Scientist: The target is a DUF342 domain-containing protein from Nitrospinota, and the chain here may be only one domain of it. Its sequence is: MSGLKSAWEISLEKSDKMVPGAKKRKKLTRKQKETIAEIRKECQAAIADKDVTLQHKLAHLEDRIPPEQLEIESEKLRQEFAEEKERLEKEMESRIEAVRESSQ
The binder is a nanobody, and the starting design, our first reference, is: QVQLVESGGGLVQPGGSLRLSCAASGFIFSKYRMSWVRQAPGEGFEWVSSIRSGGITSDGDSAKGRFTTSRDDAKNTLYLQMSNLQPEDTGVYYCATSRLTSTGRWYVSWGQGTQVTVSS

Backbone model:
Amino acid sequence: MSGLKSAWEISLEKSDKMVPGAKKRKKLTRKQKETIAEIRKECQAAIADKDVTLQHKLAHLEDRIPPEQLEIESEKLRQEFAEEKERLEKEMESRIEAVRESSQ
Amino acid sequence: QVQLVESGGGLVQPGGSLRLSCAASGFIFSKYRMSWVRQAPGEGFEWVSSIRSGGITSDGDSAKGRFTTSRDDAKNTLYLQMSNLQPEDTGVYYCATSRLTSTGRWYVSWGQGTQVTVSS
């Protein structure tokens, strides 16, 4: 991992919601910032794995089933990817929140 | 083990061209689909294109009309010819392959990436 903050780390720091009391806990330690960055990179990598897999599954499907069935089966695969992506993002957000709430 | 090594990135002006290469080893290259994937600064990954054995390509929206994906199975090398590059094409470009194992699981192998920067 490079030592430079990514654009999404910077965006995260600026996107905190205005909630009573929540702003008072927005000062993150360097270690917390590093941990959050790692969690985000893990999620991005996992989604990228699923995306490449999706593209190869779609191409594999084209090779094996008739065109008249292709749209239905392709949409099933895309929906499965969308659901998995959302699950990974939700897990990431939960892990990030746990880091923000930790004392260290 | 599977190794994928990208090269050919660099700094170019808008409108310029680059050719990226991906040297593959550790598997029977000619039997597998290969993909190009990129990651712009601060963004997630974007699938660029795929190419199967026999040379048939599938292009993502960003690649259509500007990028050509090819492979040389004798050299175990995947290529991406990029033309009319724009600042939005700046990012790290990765090659990847996936395989379906005998147990029905898909897994993906990635290269380390090569940097492309489009800037005046």
Which part of the target does it sit on?

Colleague: A helical surface running from Gln44 to Asp63 of the target, with His56 near the middle of the contacts. Numbers simply count along each chain, not by an antibody scheme. In the starting model, the binder's Arg33 and Ser35 in CDR1, Arg52 in CDR2, and Ser98, Trp106 and Val108 in CDR3 all touch this surface. Framework residues Gln39, Phe45, Trp47 and Trp110 cover the end near Gln44, Ala48 and Gln55. The structures, and every verdict on whether a change helps, hurts or leaves binding alone, come from computation, not from measurement.

Scientist: The first mutant carries Ser35 to Arg, Ser50 to Lys and Trp106 to Ile. Ser35 hydrogen-bonds to the target's His56, Ser50 in CDR2 only grazes Gln55 and His56, and Trp106 packs against Thr53, His56 and Lys57. What's the predicted binding outcome?

Colleague: A reduction, so the reference stays. The model gives no reliable placement for the new side chains. Isoleucine offers less surface than tryptophan, which may cost packing, but with three mutations together the blame can't be assigned.

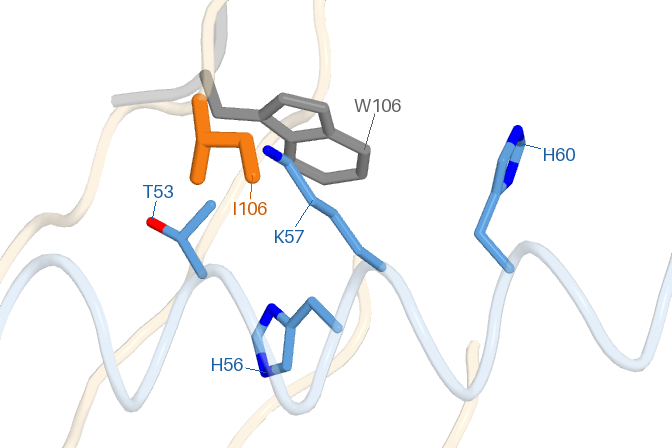
Trp106 to Ile laid onto the earlier design's pose, with the old side chain in gray, the new one in orange and target residues Thr53, His56, Lys57 and His60 in blue. These views use one predicted model apiece and draw its polar contacts as dashes; the text goes by what most predictions agree on, which may be fewer bonds.

Scientist: Say we engineered Arg33 to Tyr, Arg52 to Gln and Ala96 to Ile into the reference. Arg33 packs on the target's His56 and Ala59 and forms a salt bridge with Asp63. Arg52 also pairs with Asp63, while Ala96, in CDR3, has only a marginal contact with Val52. Gain, loss, or no real change in predicted binding?

Colleague: Loss, and the reference is unchanged. The new contacts can't be read with confidence. A likely factor is that both positive charges facing Asp63 disappear at once, though Ala96 to Ile may contribute too.

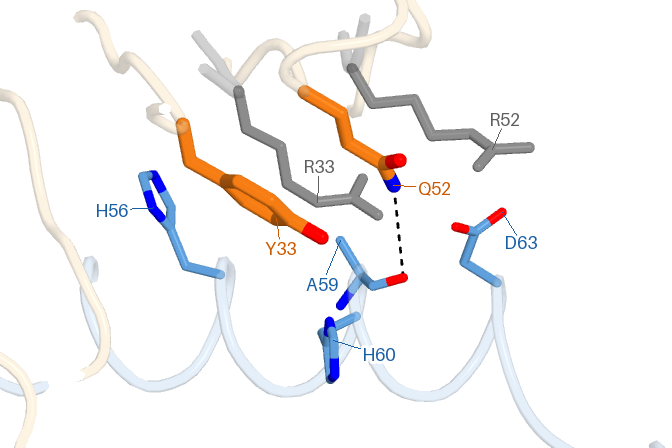
Arg33 to Tyr and Arg52 to Gln near target residues His56, Ala59, His60 and Asp63.

Scientist: Next, Ser35 to Arg, Ser98 to Asn and Val108 to Ile. Both serines hydrogen-bond to the target's His56, and Ser98 also packs on it. Val108 packs on Asp49 and Val52. Predict the consequence for target engagement.

Colleague: Probably weaker engagement, so we keep the reference. None of the three replacements settles into a trustworthy position, and the contacts don't show which of them does the harm.

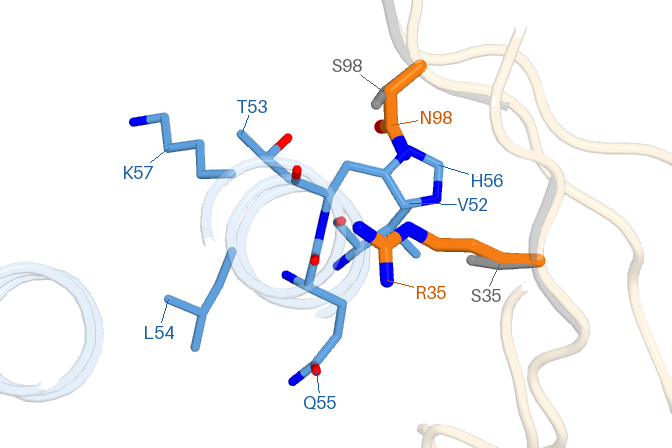
Ser35 to Arg and Ser98 to Asn laid onto the earlier design's pose, near target residues Val52, Thr53, Leu54, Gln55, His56 and Lys57.

Scientist: Now a single mutation, Ser98 to Leu, at that same CDR3 serine beside His56. Compare this mutant with the reference: which is predicted to bind the target more tightly?

Colleague: The reference does, and it carries on. Leucine's placement is uncertain, but its side chain can't form hydrogen bonds, so the polar link to His56 is probably lost.

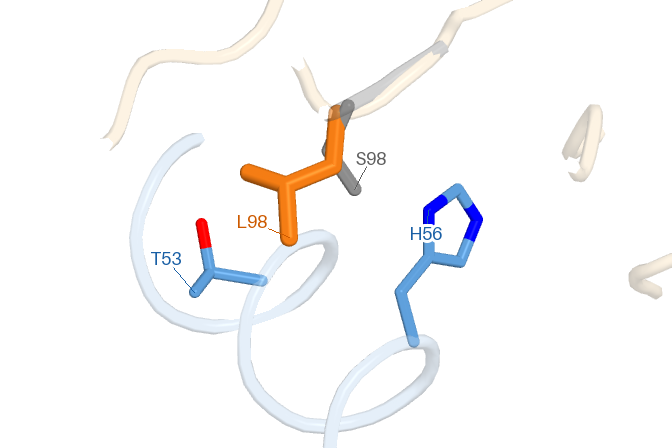
Ser98 to Leu laid onto the earlier design's pose, near target residues Thr53 and His56.

Scientist: Take Arg33 to Met, Ser35 to Tyr and Ser98 to Tyr together. Arg33 has its packing on His56 and Ala59 and its salt bridge with Asp63. The two serines have their hydrogen bonds to His56. Summarise the predicted binding consequence.

Colleague: Enhanced binding, by a plain margin, so this mutant becomes the reference. Met33 packs on the target's Ala59. Tyr35 packs on Val52, Gln55 and His56 and keeps a hydrogen bond to His56, while Tyr98 packs on Thr53 and His56. The pose shifts: Arg52 gains a hydrogen bond to the backbone of Ala59 and keeps its salt bridge with Asp63, but Trp106 loses its packing on Thr53 and Lys57. Added aromatic surface probably helps, though the three mutations can't be separated here.

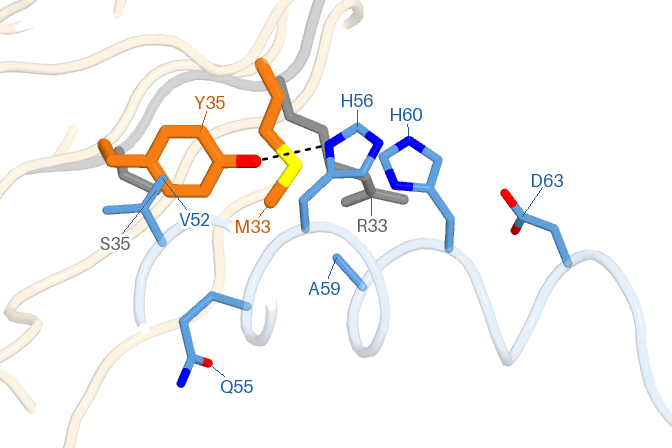
Arg33 to Met and Ser35 to Tyr near target residues Val52, Gln55, His56, Ala59, His60 and Asp63.

Scientist: On that new reference, Tyr35 to Leu, Tyr98 to Trp and Val108 to Thr. The two tyrosines have the contacts you just gave, and Val108 still packs on the target's Asp49 and Val52. Worth it?

Colleague: Probably not; binding is predicted to fall a long way, and the reference holds. No dependable contacts emerge for the new residues. Leucine can't replace Tyr35's hydrogen bond to His56, which may be part of the cost, but the other two mutations could matter as much.

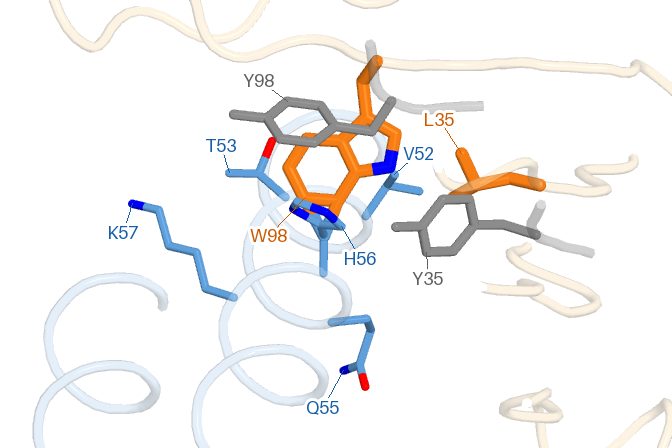
Tyr98 to Trp and Tyr35 to Leu near target residues Val52, Thr53, Gln55, His56 and Lys57.

Scientist: What's the predicted outcome of Met33 to Asp alone? Met33 sits in CDR1 and packs on the target's Ala59.

Colleague: A large reduction, so methionine stays in the reference. The aspartate has no well-defined placement. A small, charged side chain is a poor substitute for methionine's greasy packing, which probably explains much of the drop.

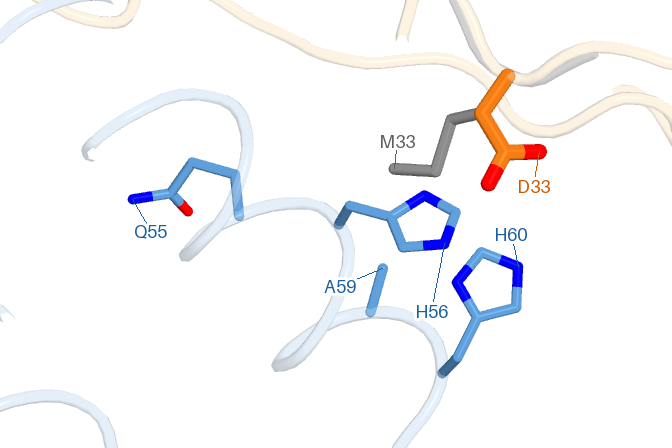
Met33 to Asp laid onto the earlier design's pose, near target residues Gln55, His56, Ala59 and His60.

Scientist: Say we engineered Arg52 to His into the binder. Arg52, in CDR2, hydrogen-bonds to the backbone of the target's Ala59 and forms a salt bridge with Asp63. Gain, loss, or no real change?

Colleague: A predicted loss, and the reference keeps its arginine. His52 does pack on Ala59, but the hydrogen bond and salt bridge are gone. Histidine is usually mostly uncharged at neutral pH, so it is probably a weaker partner for Asp63.

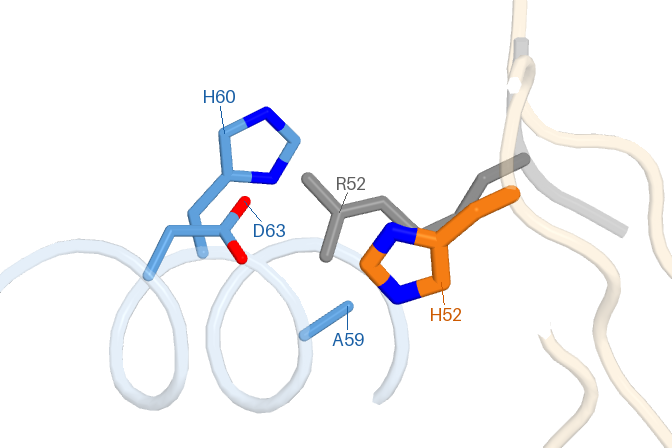
Arg52 to His near target residues Ala59, His60 and Asp63.

Scientist: Same position, same starting contacts, but Arg52 to Thr. Predict the consequence for target engagement.

Colleague: Probably weaker engagement, so the reference is unchanged. Thr52 can't be placed with confidence. It is short and uncharged, so it most likely can't stand in for arginine opposite Asp63.

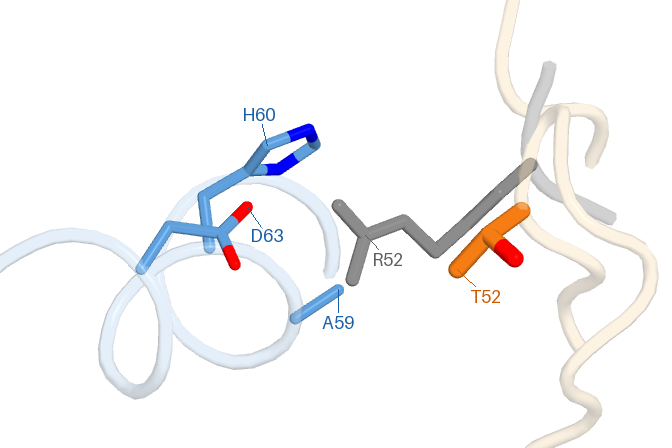
Arg52 to Thr near target residues Ala59, His60 and Asp63.

Scientist: Now Tyr98 to Ser, which restores the original CDR3 residue while Met33 and Tyr35 remain. Tyr98 packs on the target's Thr53 and His56. Which is predicted to bind more tightly, this mutant or the reference?

Colleague: The Tyr98 to Ser mutant, by a large margin, and it becomes the reference. Ser98 hydrogen-bonds to His56. In the shifted pose, Met33 also packs on His56, and Arg52 adds packing on Ala59 and His60. Tyr35 gives up its packing on His56 but keeps its hydrogen bond there. The smaller serine may let its neighbours settle closer to the target. It also suggests that Tyr98 wasn't what made the earlier triple mutant better.

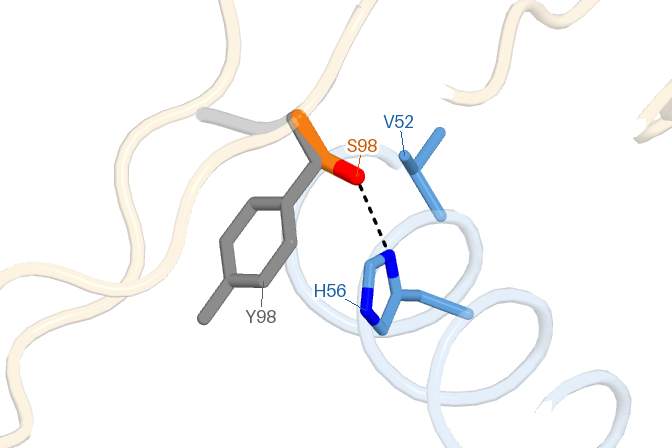
Tyr98 to Ser, with the old binder laid onto the new pose, near target residues Val52 and His56.

Scientist: Tyr35 to Arg, then. Tyr35 now packs on the target's Val52 and Gln55 and hydrogen-bonds to His56. Summarise the predicted binding consequence.

Colleague: Much reduced binding, so tyrosine stays. Arg35 has no clear position in the model. Losing the aromatic ring in favour of a charged chain is the likely problem, and this time no other mutation shares the blame.

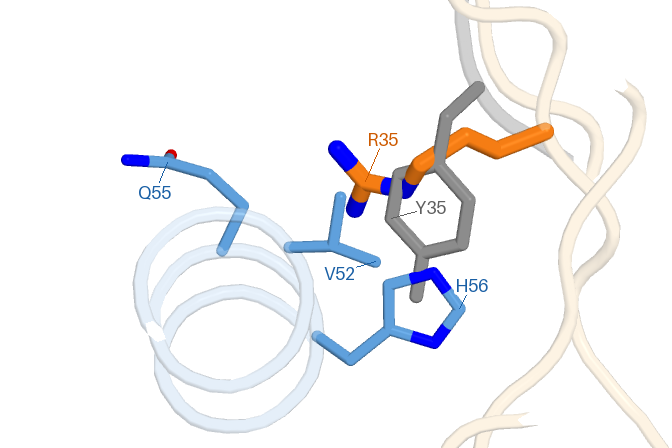
Tyr35 to Arg near target residues Val52, Gln55 and His56.

Scientist: Thinking about Arg52 to Gln for the binder. Arg52 now packs on the target's Ala59 and His60, as well as hydrogen-bonding to the Ala59 backbone and pairing with Asp63. Worth it?

Colleague: Probably not; a large fall in binding is predicted, and the reference stands. The pose shifts, and Gln52 is left with just a faint contact with Ala59. Glutamine is polar but uncharged, so it can't form the salt bridge with Asp63.

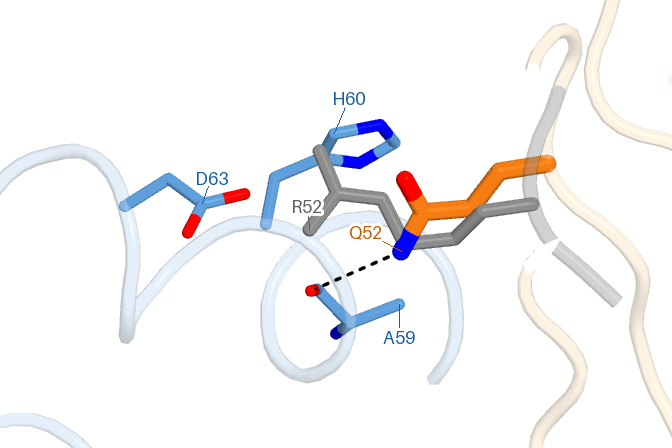
Arg52 to Gln near target residues Ala59, His60 and Asp63.

Scientist: What's the predicted outcome of Gly54 to Asp? Gly54 is in CDR2 and has no lasting contact with the target.

Colleague: An improvement, a plain one, so Asp54 enters the reference. Asp54 makes no lasting contact with the target either, so the contacts don't explain the gain.

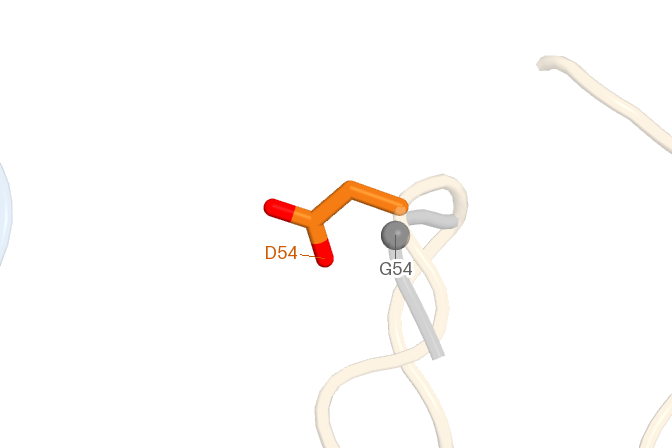
Gly54 to Asp in CDR2, with no target residue close enough to be drawn.

Scientist: Say we engineered Met33 to Asp again, now in this reference, where Met33 packs on both His56 and Ala59 of the target. Gain, loss, or no real change?

Colleague: A large predicted loss, so Met33 remains. Asp33 again lacks a confident placement. Besides losing the packing, it puts a negative charge in the region of the target's Asp63, where repulsion is plausible.

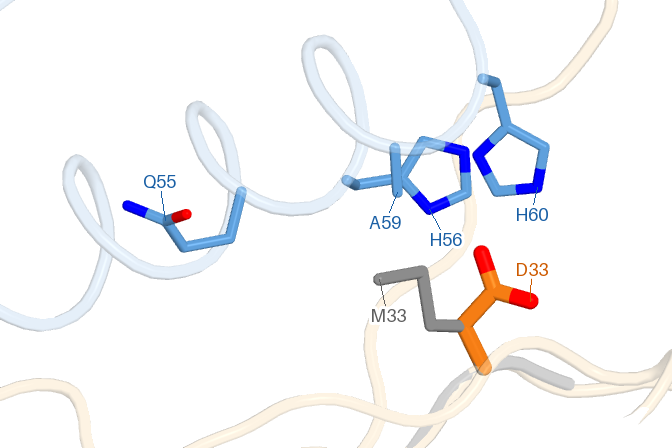
Met33 to Asp laid onto the earlier design's pose, near target residues Gln55, His56, Ala59 and His60.

Scientist: And Met33 to Asp with Tyr35 to Ser and Thr97 to Gln? Met33 and Tyr35 have the contacts already described, and Thr97, in CDR3, has no steady one with the target. Predict the consequence for engagement.

Colleague: Probably much weaker engagement, with the reference retained. None of the new side chains is placed reliably. Met33 to Asp is predicted to be costly by itself, so it probably contributes here, but the shares of the other two stay unknown.

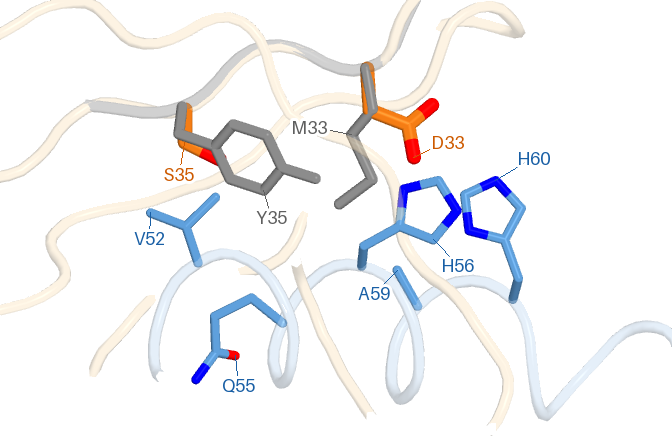
Met33 to Asp and Tyr35 to Ser laid onto the earlier design's pose, near target residues Val52, Gln55, His56, Ala59 and His60.

Scientist: Compare a Val108 to Met mutant with the reference, where Val108 packs on the target's Asp49 and Val52. Which is predicted to bind more tightly?

Colleague: The reference does, by a wide margin, so valine stays. Met108 finds no convincing position. Methionine is longer than valine, and the space beside Val52 may not accommodate it.

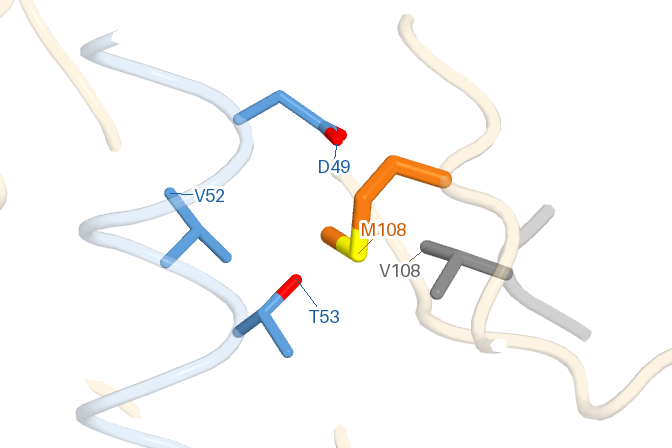
Val108 to Met near target residues Asp49, Val52 and Thr53.

Scientist: Arg52 to Ile, against arginine's full set of contacts with the target's Ala59, His60 and Asp63. Summarise the predicted binding consequence.

Colleague: Strongly reduced binding, and the reference keeps Arg52. Ile52 has no trustworthy pose. It is greasy and uncharged, so it can't pair with Asp63, which is the likely reason.

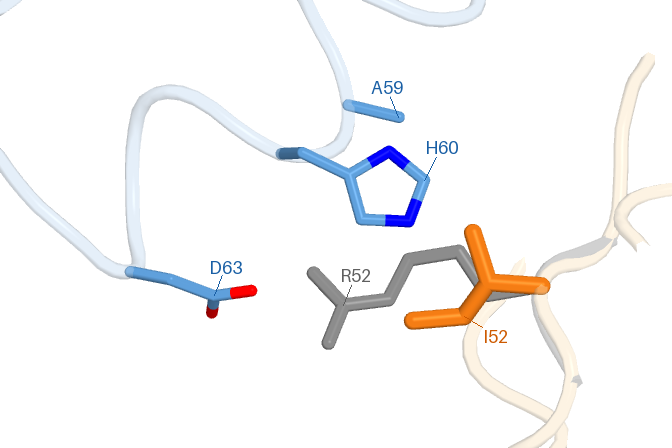
Arg52 to Ile laid onto the earlier design's pose, near target residues Ala59, His60 and Asp63.

Scientist: Which design is the best overall, then?

Colleague: The reference carrying Met33, Tyr35 and Asp54, with Ser98 as at the start. It is predicted to bind far better than the starting design, and its modelled interface is confident. Its sequence is: QVQLVESGGGLVQPGGSLRLSCAASGFIFSKYMMYWVRQAPGEGFEWVSSIRSDGITSDGDSAKGRFTTSRDDAKNTLYLQMSNLQPEDTGVYYCATSRLTSTGRWYVSWGQGTQVTVSS

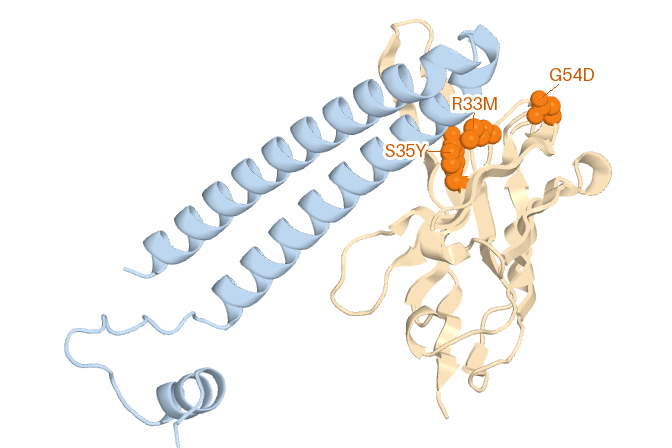
The whole final complex, with the target in pale blue, the binder in pale orange and the side chains that differ from the start as orange spheres.

Scientist: So what does this target want from a binder?

Colleague: The predictions favor a positive charge opposite the target's Asp63, and Arg52 supplies it. Histidine, threonine, glutamine and isoleucine each lose there as single mutations, so arginine is the one to keep.

Position 33 favors methionine, packing on His56 and Ala59. Aspartate is the thing to avoid, as it loses heavily alone in two backgrounds. Position 35 favors tyrosine, which combines packing on Val52 and Gln55 with a hydrogen bond to His56. Arginine there is clearly unfavorable, while leucine and serine lost only in company, so their own cost is uncertain.

At position 98, a small polar serine beside His56 looks best. Leucine loses in the starting design, and tyrosine is much worse than serine once Met33 and Tyr35 are present. Asparagine and tryptophan were never isolated.

Val108 suits the patch by Asp49 and Val52. Methionine is strongly disfavored, and isoleucine and threonine appeared only in losing combinations. Trp106 packs on Thr53, His56 and Lys57 in the final model and is probably worth keeping, though its one replacement came with other mutations.

Gln39, Phe45, Trp47 and Trp110 cover the Gln44 to Gln55 end of the site, but no mutation tests them. Asp54 is favored without a contact to explain it, so it is a result to keep, not a rule to generalise.